# Side-chain changes in a minibinder against a peptidyl-prolyl isomerase

The target, a peptidyl-prolyl cis-trans isomerase from candidate-phylum bacteria: MGKVVKNGDKITVDYVGKFTDGKVFDTSIESVAKEAGKYMEGRNYGSGLSFEVGAGQMIKGFDKGVVGMKVGETKTVEIPAIEAYGERRDDLVFEVEKSKLPAGEYKEGMMLSDQMGNAFKVAKVTDDKITLDANHDMAGKDLVFDITVLSIDSEDNDDK

The starting binder, 84 residues long: NFLVPAPAEVFEPPILRDFFLRVHRRIMRAGRRSIPAFKRAVREGLRAFRRFLRSLGFTEKRIEKIIRALERYYERVLEALRRQ

Folding the sequences together gives this model.
């Protein structure tokens, strides 16, 4: 039996991350990134994404989805929101009066953090208030990943 | 009690955002214990950031830009912690 991905392995993959309508939000593949308008200067496309399986470095559904894959295998992994970035919560969206915040210019899309380790997106700005959203931008979204295993590096030194 | 603008560089791609938030929570947990613990957690967190950014395929030039932005960010966080 050939070598397969197991928990604890360090692997390198190529991936295309999509919403369920097919819109790409992230990829390790240059041509896909350019076509989708997601190309990032300063990223070496073609080197893939390297991570330790089962170590909590990736969203749960991605981490689970690679277990059992072989080098060269491509798999489409469908990840429900609960195994991705979670469901949206309405109680994580709230208004704050600008008079209660540090002086400064607040713009929609700005990211803020607090001393407890929370992060907030500025969702709306009016003359006297801002709306903060502590949900992950992709909360509530089911995701689809096309994943190709490029290499497996196992500490047990299992041979294929 | 304080809101500090986080560097935009850590919020794309989404997988980097998730990593940042986990590391940031760990650093801030240490900071509630003491300033020396905060500083140690920042050093350890930045090392983890470098490793993760390499795993995503970022160039060393881009990684250094992101790390410098994070260093400036955590200096502001430290200033806010000291004013308490």
């Amino acid at each position: 039996m050939g070598k397969v991905v197991k928990n604890g392995d360090k692997i390198t993959v190529d991936y295309v991350g999509k919403f369920t309508d097919g819109k790409v939000f992230d990829t390790s593949i240059e041509s896909v990134a350019k076509e989708a308008g997601k190309y990032m200067e300063g990223r070496n496309y073609g080197s893939g994404l390297s991570f330790e399986v089962g170590a909590g470095q990736m969203i749960k559904g991605f981490d689970k989805g690679v277990v059992g894959m072989k080098v060269g295998e491509t798999k489409t992994v469908e990840i429900p929101a609960i195994e991705a970035y979670g469901e949206r919560r309405d109680d994580l969206v709230f208004e704050v009066e600008k008079s209660k915040l540090p002086a400064g210019e607040y713009k929609e899309g700005m990211m803020l953090s607090d001393q407890m380790g929370n992060a907030f997106k500025v969702a709306k700005v009016t003359d006297d208030k801002i709306t903060l959203d502590a949900n992950h931008d992709m909360a509530g979204k089911d995701l689809v990943f096309d994943i190709t295993v490029l290499s497996i590096d196992s500490e047990d030194n299992d041979d294929k | 009690n304080f809101l500090v603008p986080a560097p935009a560089e850590v919020f794309e791609p989404p997988i980097l955002r998730d990593f940042f938030l986990r590391v940031h929570r760990r650093i801030m947990r240490a900071g509630r214990r003491s300033i020396p613990a905060f500083k140690r957690a920042v050093r350890e967190g930045l090392r983890a950031f470098r490793r993760f950014l390499r795993s995503l395929g970022f160039t060393e030039k881009r990684i250094e830009k992101i790390i410098r932005a994070l260093e400036r960010y955590y200096e502001r966080v430290l200033e806010a912690l000291r004013r308490q």

The binder's N-terminal loop runs along the target strand containing Met111, Leu112 and Ser113. Its first helix reaches from the target's Asp26, Tyr85, His136 and Asp137 to the turn around Gln115. The end of its second helix and the following loop meet the target between Met40 and Ser50.

All structures and binding outcomes here are computed, and none has been tested by experiment. Each trial modifies the running best, initially the starting design.

## Trial 1: leucine in place of Ser55

In silico, the affinity of the Leu55 variant is on par with the running best, so the change is not kept. At the end of the second helix, serine hydrogen-bonds to the backbone of the target's Ser50. Leucine loses that bonding and only grazes the area. A new bond from the binder's Arg32 to the target's Gln115 backbone may compensate.

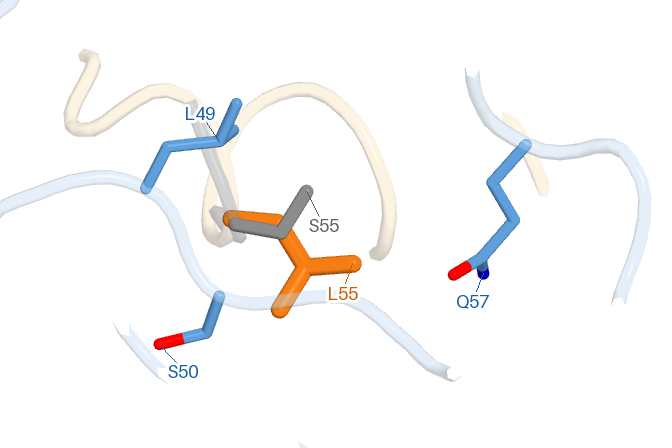
Leucine in place of Ser55 near the target's Leu49 and Ser50, with the old side chain gray, the new one orange and target residues blue. In every panel, a dashed line is a polar contact in that particular model; some don't hold up in repeat predictions, and the text doesn't count them.

## Trial 2: alanine in place of Phe2, phenylalanine in place of Leu3

With Ala2 and Phe3, the binder is predicted to hold the target less firmly, and both are dropped. In the N-terminal loop, alanine gives up the ring's packing against the target's Asp114 and Gln115. Phe3 keeps leucine's partners, the target's Leu101, Leu112, Asp114 and Phe120, and also reaches Leu132. Either the lost packing or the added bulk could be responsible.

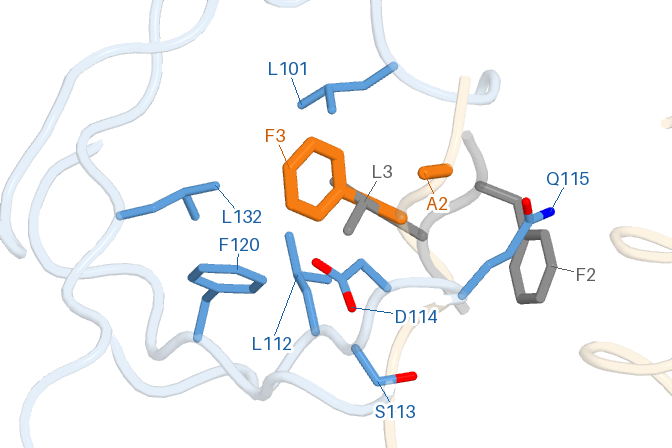
Ala2 and Phe3 with the target's Leu112, Asp114, Gln115 and Phe120.

## Trial 3: asparagine in place of Asp18

For the Asn18 variant, predicted binding deteriorates, and aspartate stays. Asp18, in the first helix, rests against the target's Tyr85. The variant cannot be placed reliably, so its contacts are unknown. Since asparagine is nearly the same size but neutral, I suspect the charge matters.

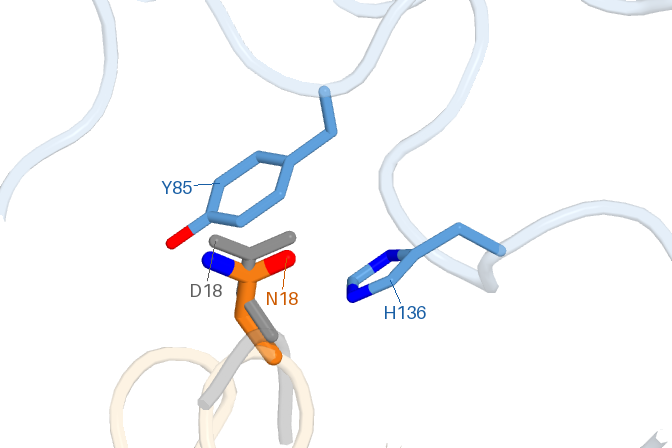
Asparagine in place of Asp18 near the target's Tyr85 and His136.

## Trial 4: lysine in place of Pro13, asparagine in place of Met28

The Lys13 and Asn28 variant, set against the running best, is predicted to be a far weaker binder and is discarded. Pro13, just before the first helix, lies against the target's Asp26 and Met40, while Met28, within that helix, covers Gln115 and Gly117. No dependable arrangement emerges for the variant. Both changes make a nonpolar contact polar, and their effects cannot be separated.

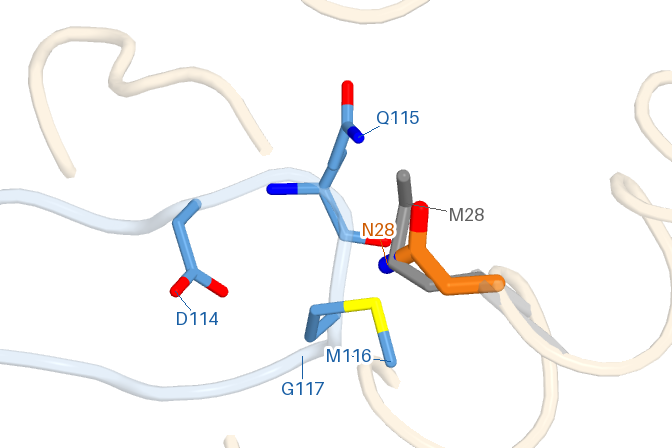
Asparagine in place of Met28 near the target's Gln115 and Gly117, with the variant laid onto the earlier design's pose.

## Trial 5: alanine in place of Leu56, serine in place of Gly57

In silico, affinity improves greatly with Ala56 and Ser57, and this becomes the running best. Leu56, ending the second helix, contacts the target's Leu49 and bonds through its backbone to Arg43; alanine only brushes them. Ser57 retains glycine's backbone bond to the target's Asn44 and adds a hydrogen bond to the Gly48 backbone. Less bulk and an extra polar contact plausibly suit this loop, though neither change can be credited alone.

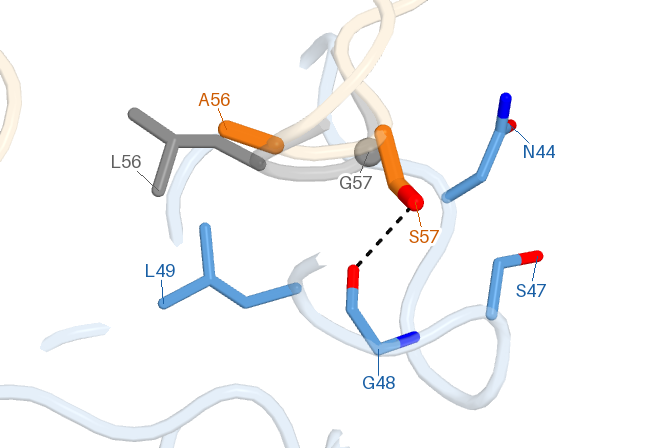
Ala56 and Ser57 beside the target's Asn44, Gly48 and Leu49.

## Trial 6: tyrosine in place of Glu12, threonine in place of Gln84

With Tyr12 and Thr84, the modelled binder holds the target about as firmly, and neither is kept. Glu12, in the N-terminal loop, scarcely meets the target's Met40; tyrosine packs there and bonds to the target's Phe25 backbone. At the C-terminus, the shorter threonine loses glutamine's hydrogen bond to the target's Gln115. Gain and loss may cancel.

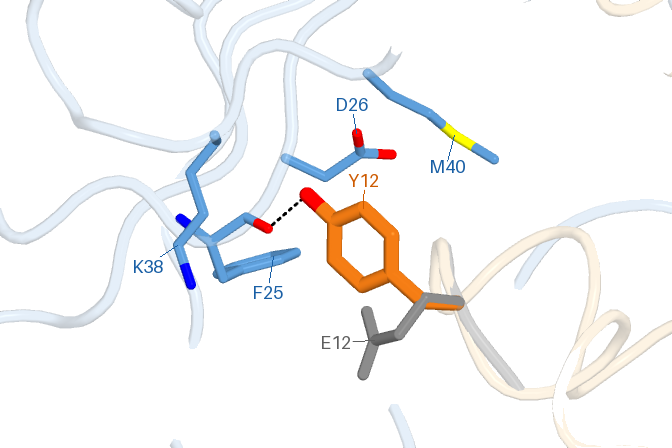
Tyrosine in place of Glu12 near the target's Phe25 and Met40.

## Trial 7: leucine in place of Phe2

For the Leu2 variant, predicted binding is essentially unchanged, and phenylalanine stays. Leucine still lies against the target's Gln115 but no longer against Asp114. An aromatic ring seems unnecessary here.

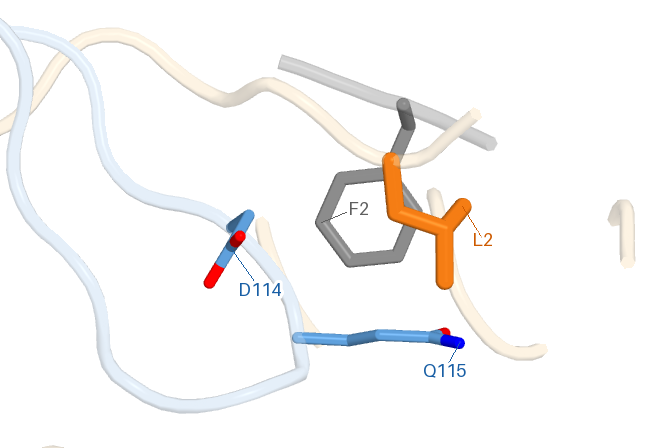
Leucine in place of Phe2 beside the target's Asp114 and Gln115.

## Trial 8: methionine in place of Leu3, glycine in place of Ser55

The Met3 and Gly55 variant is computed to be a weaker binder than the running best and is dropped. Methionine keeps leucine's hydrophobic partners but loses the target's Asp114. Glycine preserves the backbone bond to the target's Ser50 without serine's packing, and may loosen the helix end. Either could account for the decline.

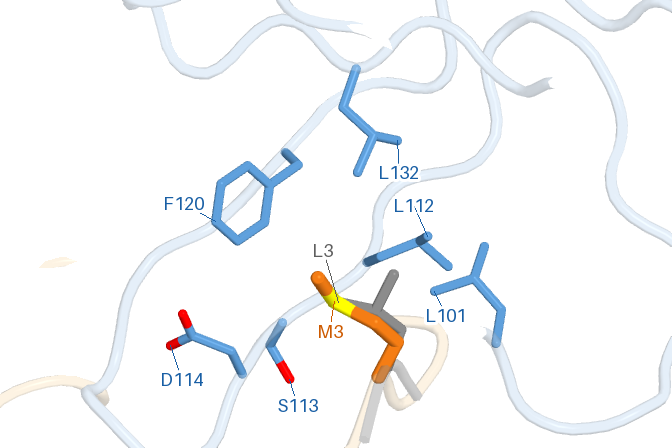
Methionine in place of Leu3 among the target's Leu101, Leu112, Asp114 and Phe120.

## Trial 9: proline in place of Arg17

In silico, the affinity of the Pro17 variant declines sharply, so arginine stays. Arg17 forms a salt bridge from the first helix to the target's Asp137, whereas proline merely skims His136. The neighbouring binder residue, Asp18, also loses its hydrogen bonds to the target's Tyr85 and His136. Proline lacks both the charge and a backbone NH, so it probably disturbs this whole polar patch.

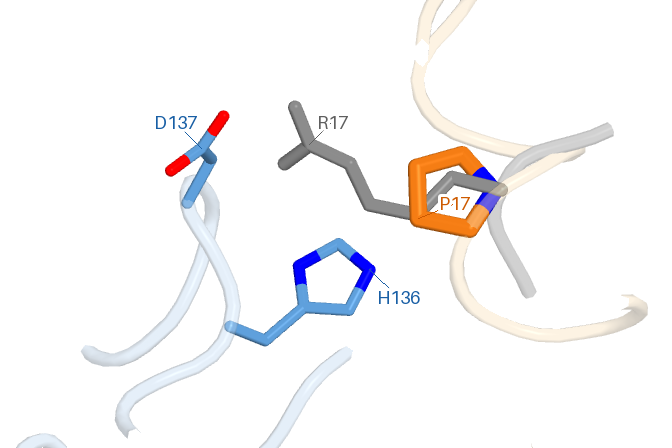
Proline in place of Arg17 near the target's His136 and Asp137.

## Trial 10: serine in place of Ala56

With Ser56, the binder is expected to hold the target less firmly, and alanine stays. Both residues make only glancing contact with the target's Arg43, Gly48 and Leu49. The distant bond from the binder's Gln84 to the target's Gln115 disappears, but the local contacts do not explain the decline.

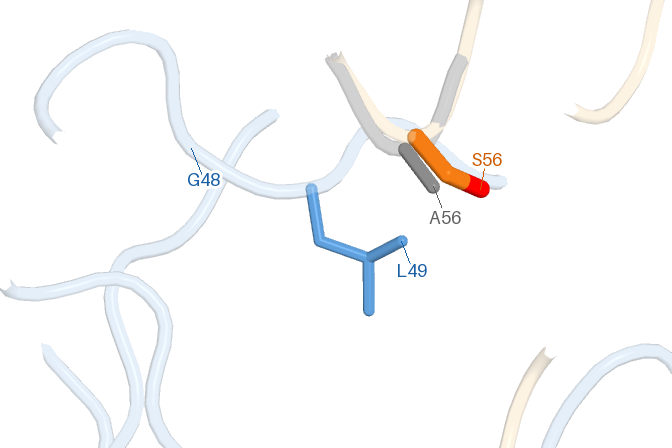
Serine in place of Ala56 beside the target's Gly48 and Leu49.

## Trial 11: isoleucine in place of Ala6

For the Ile6 variant, predicted binding improves, making it the running best. Isoleucine keeps alanine's backbone bond and packing with the target's Met111 and extends to Leu112 and Ser113. A branched hydrophobic side chain likely suits this strand surface. Nearby contacts shift too: the binder's Pro5 meets the target's Met110 and His24 bonds to Ser113, while Leu3 leaves Phe120.

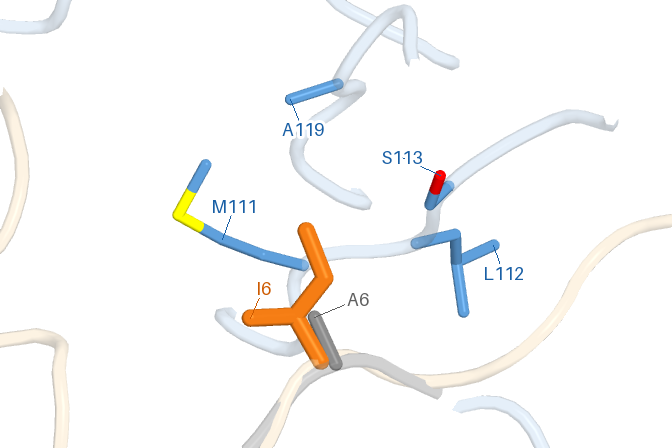
Isoleucine in place of Ala6 along the target's Met111, Leu112 and Ser113.

## Trial 12: asparagine in place of His24

The Asn24 variant is predicted to be a stronger binder than the running best and takes its place. From the first helix, histidine bonds to the target's Ser113 and packs against Ser113 and Gly117; asparagine keeps only the hydrogen bond. The smaller residue may let the helices settle closer, since the binder's Met28 now reaches the target's Met116, Arg32 bonds to the Gln115 backbone, and Tyr73 bonds to Ser113.

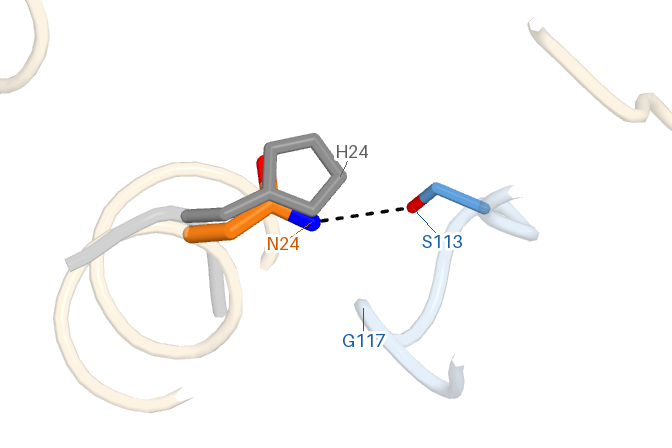
Asparagine in place of His24 near the target's Ser113 and Gly117.

## Trial 13: proline in place of Asp18

In silico, the affinity of the Pro18 variant declines, and aspartate stays. Proline still touches the target's Tyr85 but cannot make aspartate's hydrogen bonds to Tyr85 and His136. As with asparagine, losing the carboxylate is a plausible cause, and proline may also strain the helix.

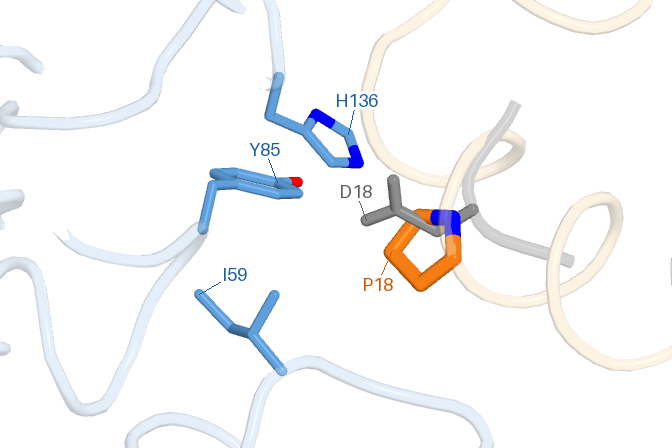
Proline in place of Asp18 beside the target's Tyr85 and His136.

## Trial 14: alanine in place of Ile6, phenylalanine in place of Tyr73

With Ala6 and Phe73, the modelled binder holds the target about as firmly, and neither is adopted. Alanine retains the target's Met111 and Leu112 but loses Ser113. In the third helix, Phe73 packs against Ser113 where tyrosine's hydroxyl bonded to it. Given trial 11, something may offset the loss of isoleucine, perhaps the new ring packing or a new bond from the binder's Asn24 to the target's Gly117 backbone.

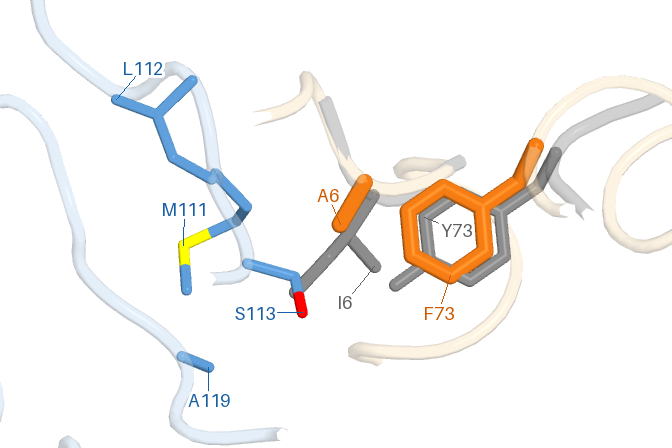
Ala6 and Phe73 with the target's Met111, Leu112 and Ser113.

## Trial 15: asparagine in place of Arg32

For the Asn32 variant, predicted binding stays about the same, and arginine remains. Late in the first helix, Arg32 bonds to the target's Gln115 backbone and lies against Met116. Asparagine instead bonds to and packs against Gln115, suggesting that a neutral polar contact is enough.

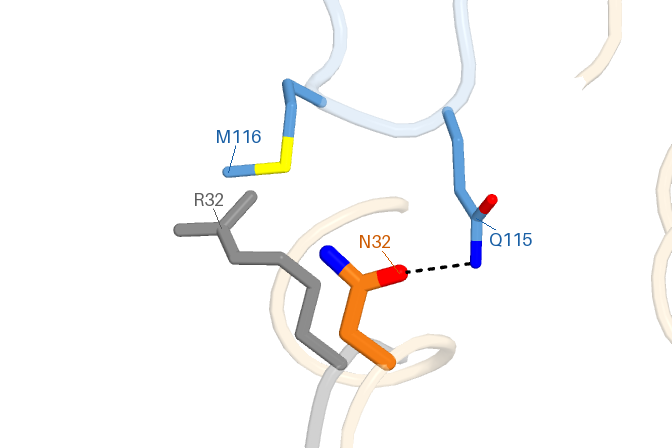
Asparagine in place of Arg32 near the target's Gln115 and Met116.

## Trial 16: phenylalanine in place of Ile6, glutamate in place of Asp18

The Phe6 and Glu18 variant is computed to be a much weaker binder than the running best and is discarded. Phenylalanine keeps isoleucine's contacts and adds the target's Ala119. Glutamate still bonds to the target's His136, but no longer to Tyr85. The binder's Met28 and Arg32 also lose their contacts with the target's Gln115. Either larger side chain might displace the first helix.

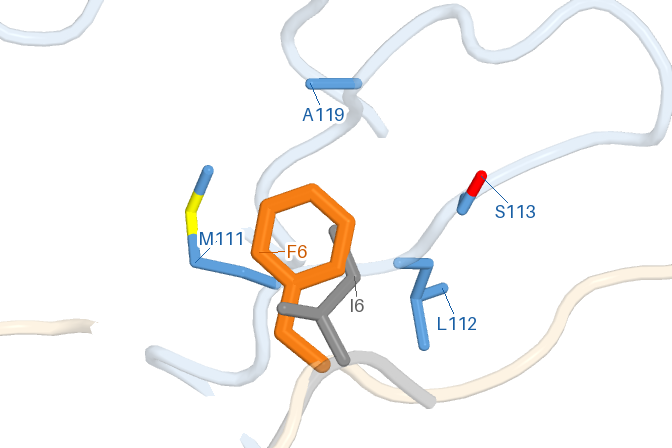
Phenylalanine in place of Ile6 near the target's Met111, Ser113 and Ala119.

## Trial 17: leucine in place of Phe11, tyrosine in place of Asn24

In silico, affinity declines with Leu11 and Tyr24, and both are dropped. In the N-terminal loop, leucine meets the target's Met111 as phenylalanine does. Tyrosine keeps the bond to the target's Ser113, packs against Ser113 and Gly117, and bonds to the Asp114 backbone. However, the binder's Met28 and Arg32 lose the target's Met116, and Arg32 loses its Gln115 bond. Bulk at position 24 may hold the helix away, consistent with trial 12, although Leu11 could contribute.

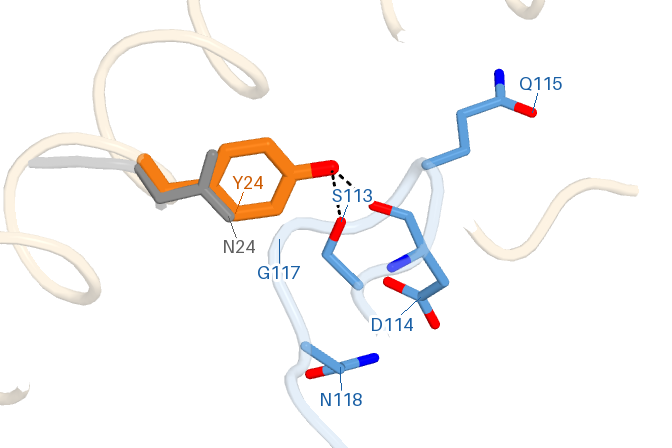
Tyrosine in place of Asn24 near the target's Ser113, Asp114 and Gly117.

## The resulting design

The best design overall comes from trial 12 and carries Ile6, Asn24, Ala56 and Ser57. It is predicted to bind far better than the starting design, with a confidently modelled interface.

Its sequence: NFLVPIPAEVFEPPILRDFFLRVNRRIMRAGRRSIPAFKRAVREGLRAFRRFLRSASFTEKRIEKIIRALERYYERVLEALRRQ

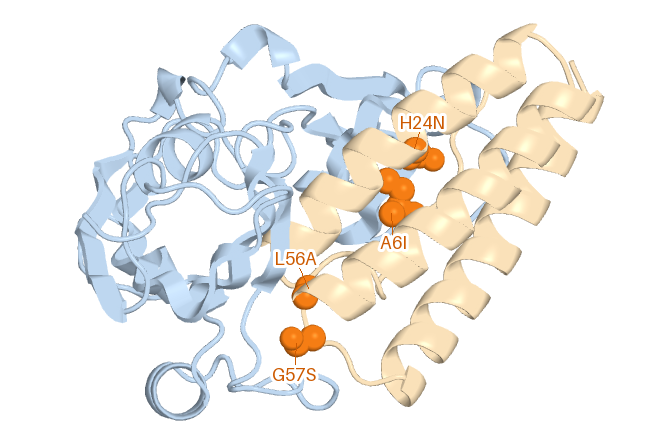
The final complex, with the target pale blue, the binder pale orange and side chains that differ from the start as orange spheres.

## What this target wants from a binder

Along the target's Met111 to Ser113 strand, the predictions favor backbone pairing from binder positions 4 and 6, supported by medium-sized hydrophobic side chains such as Leu3 and Ile6. Facing Ser113, they favor a compact hydrogen-bonding residue at position 24, which seems to leave room for Met28 and Arg32 to reach the target's Gln115 and Met116.

At the polar patch, they favor keeping the binder's Arg17 opposite the target's Asp137, and Asp18 opposite Tyr85 and His136. Beside the target's Asn44 to Leu49 stretch, they favor the small pair Ala56 and Ser57, which brings the largest predicted gain. Binder positions 2, 32 and 55 each tolerate the one substitution tried there alone.

The predictions argue against proline at 17 or 18, asparagine at 18 and serine at 56. Polar residues at 13 and 28 and aromatic rings at 3, 6 or 24 also look unfavorable, though each was tried only alongside another change. Those rings all add contacts in variants predicted to bind more weakly, so touching more of this target is not enough.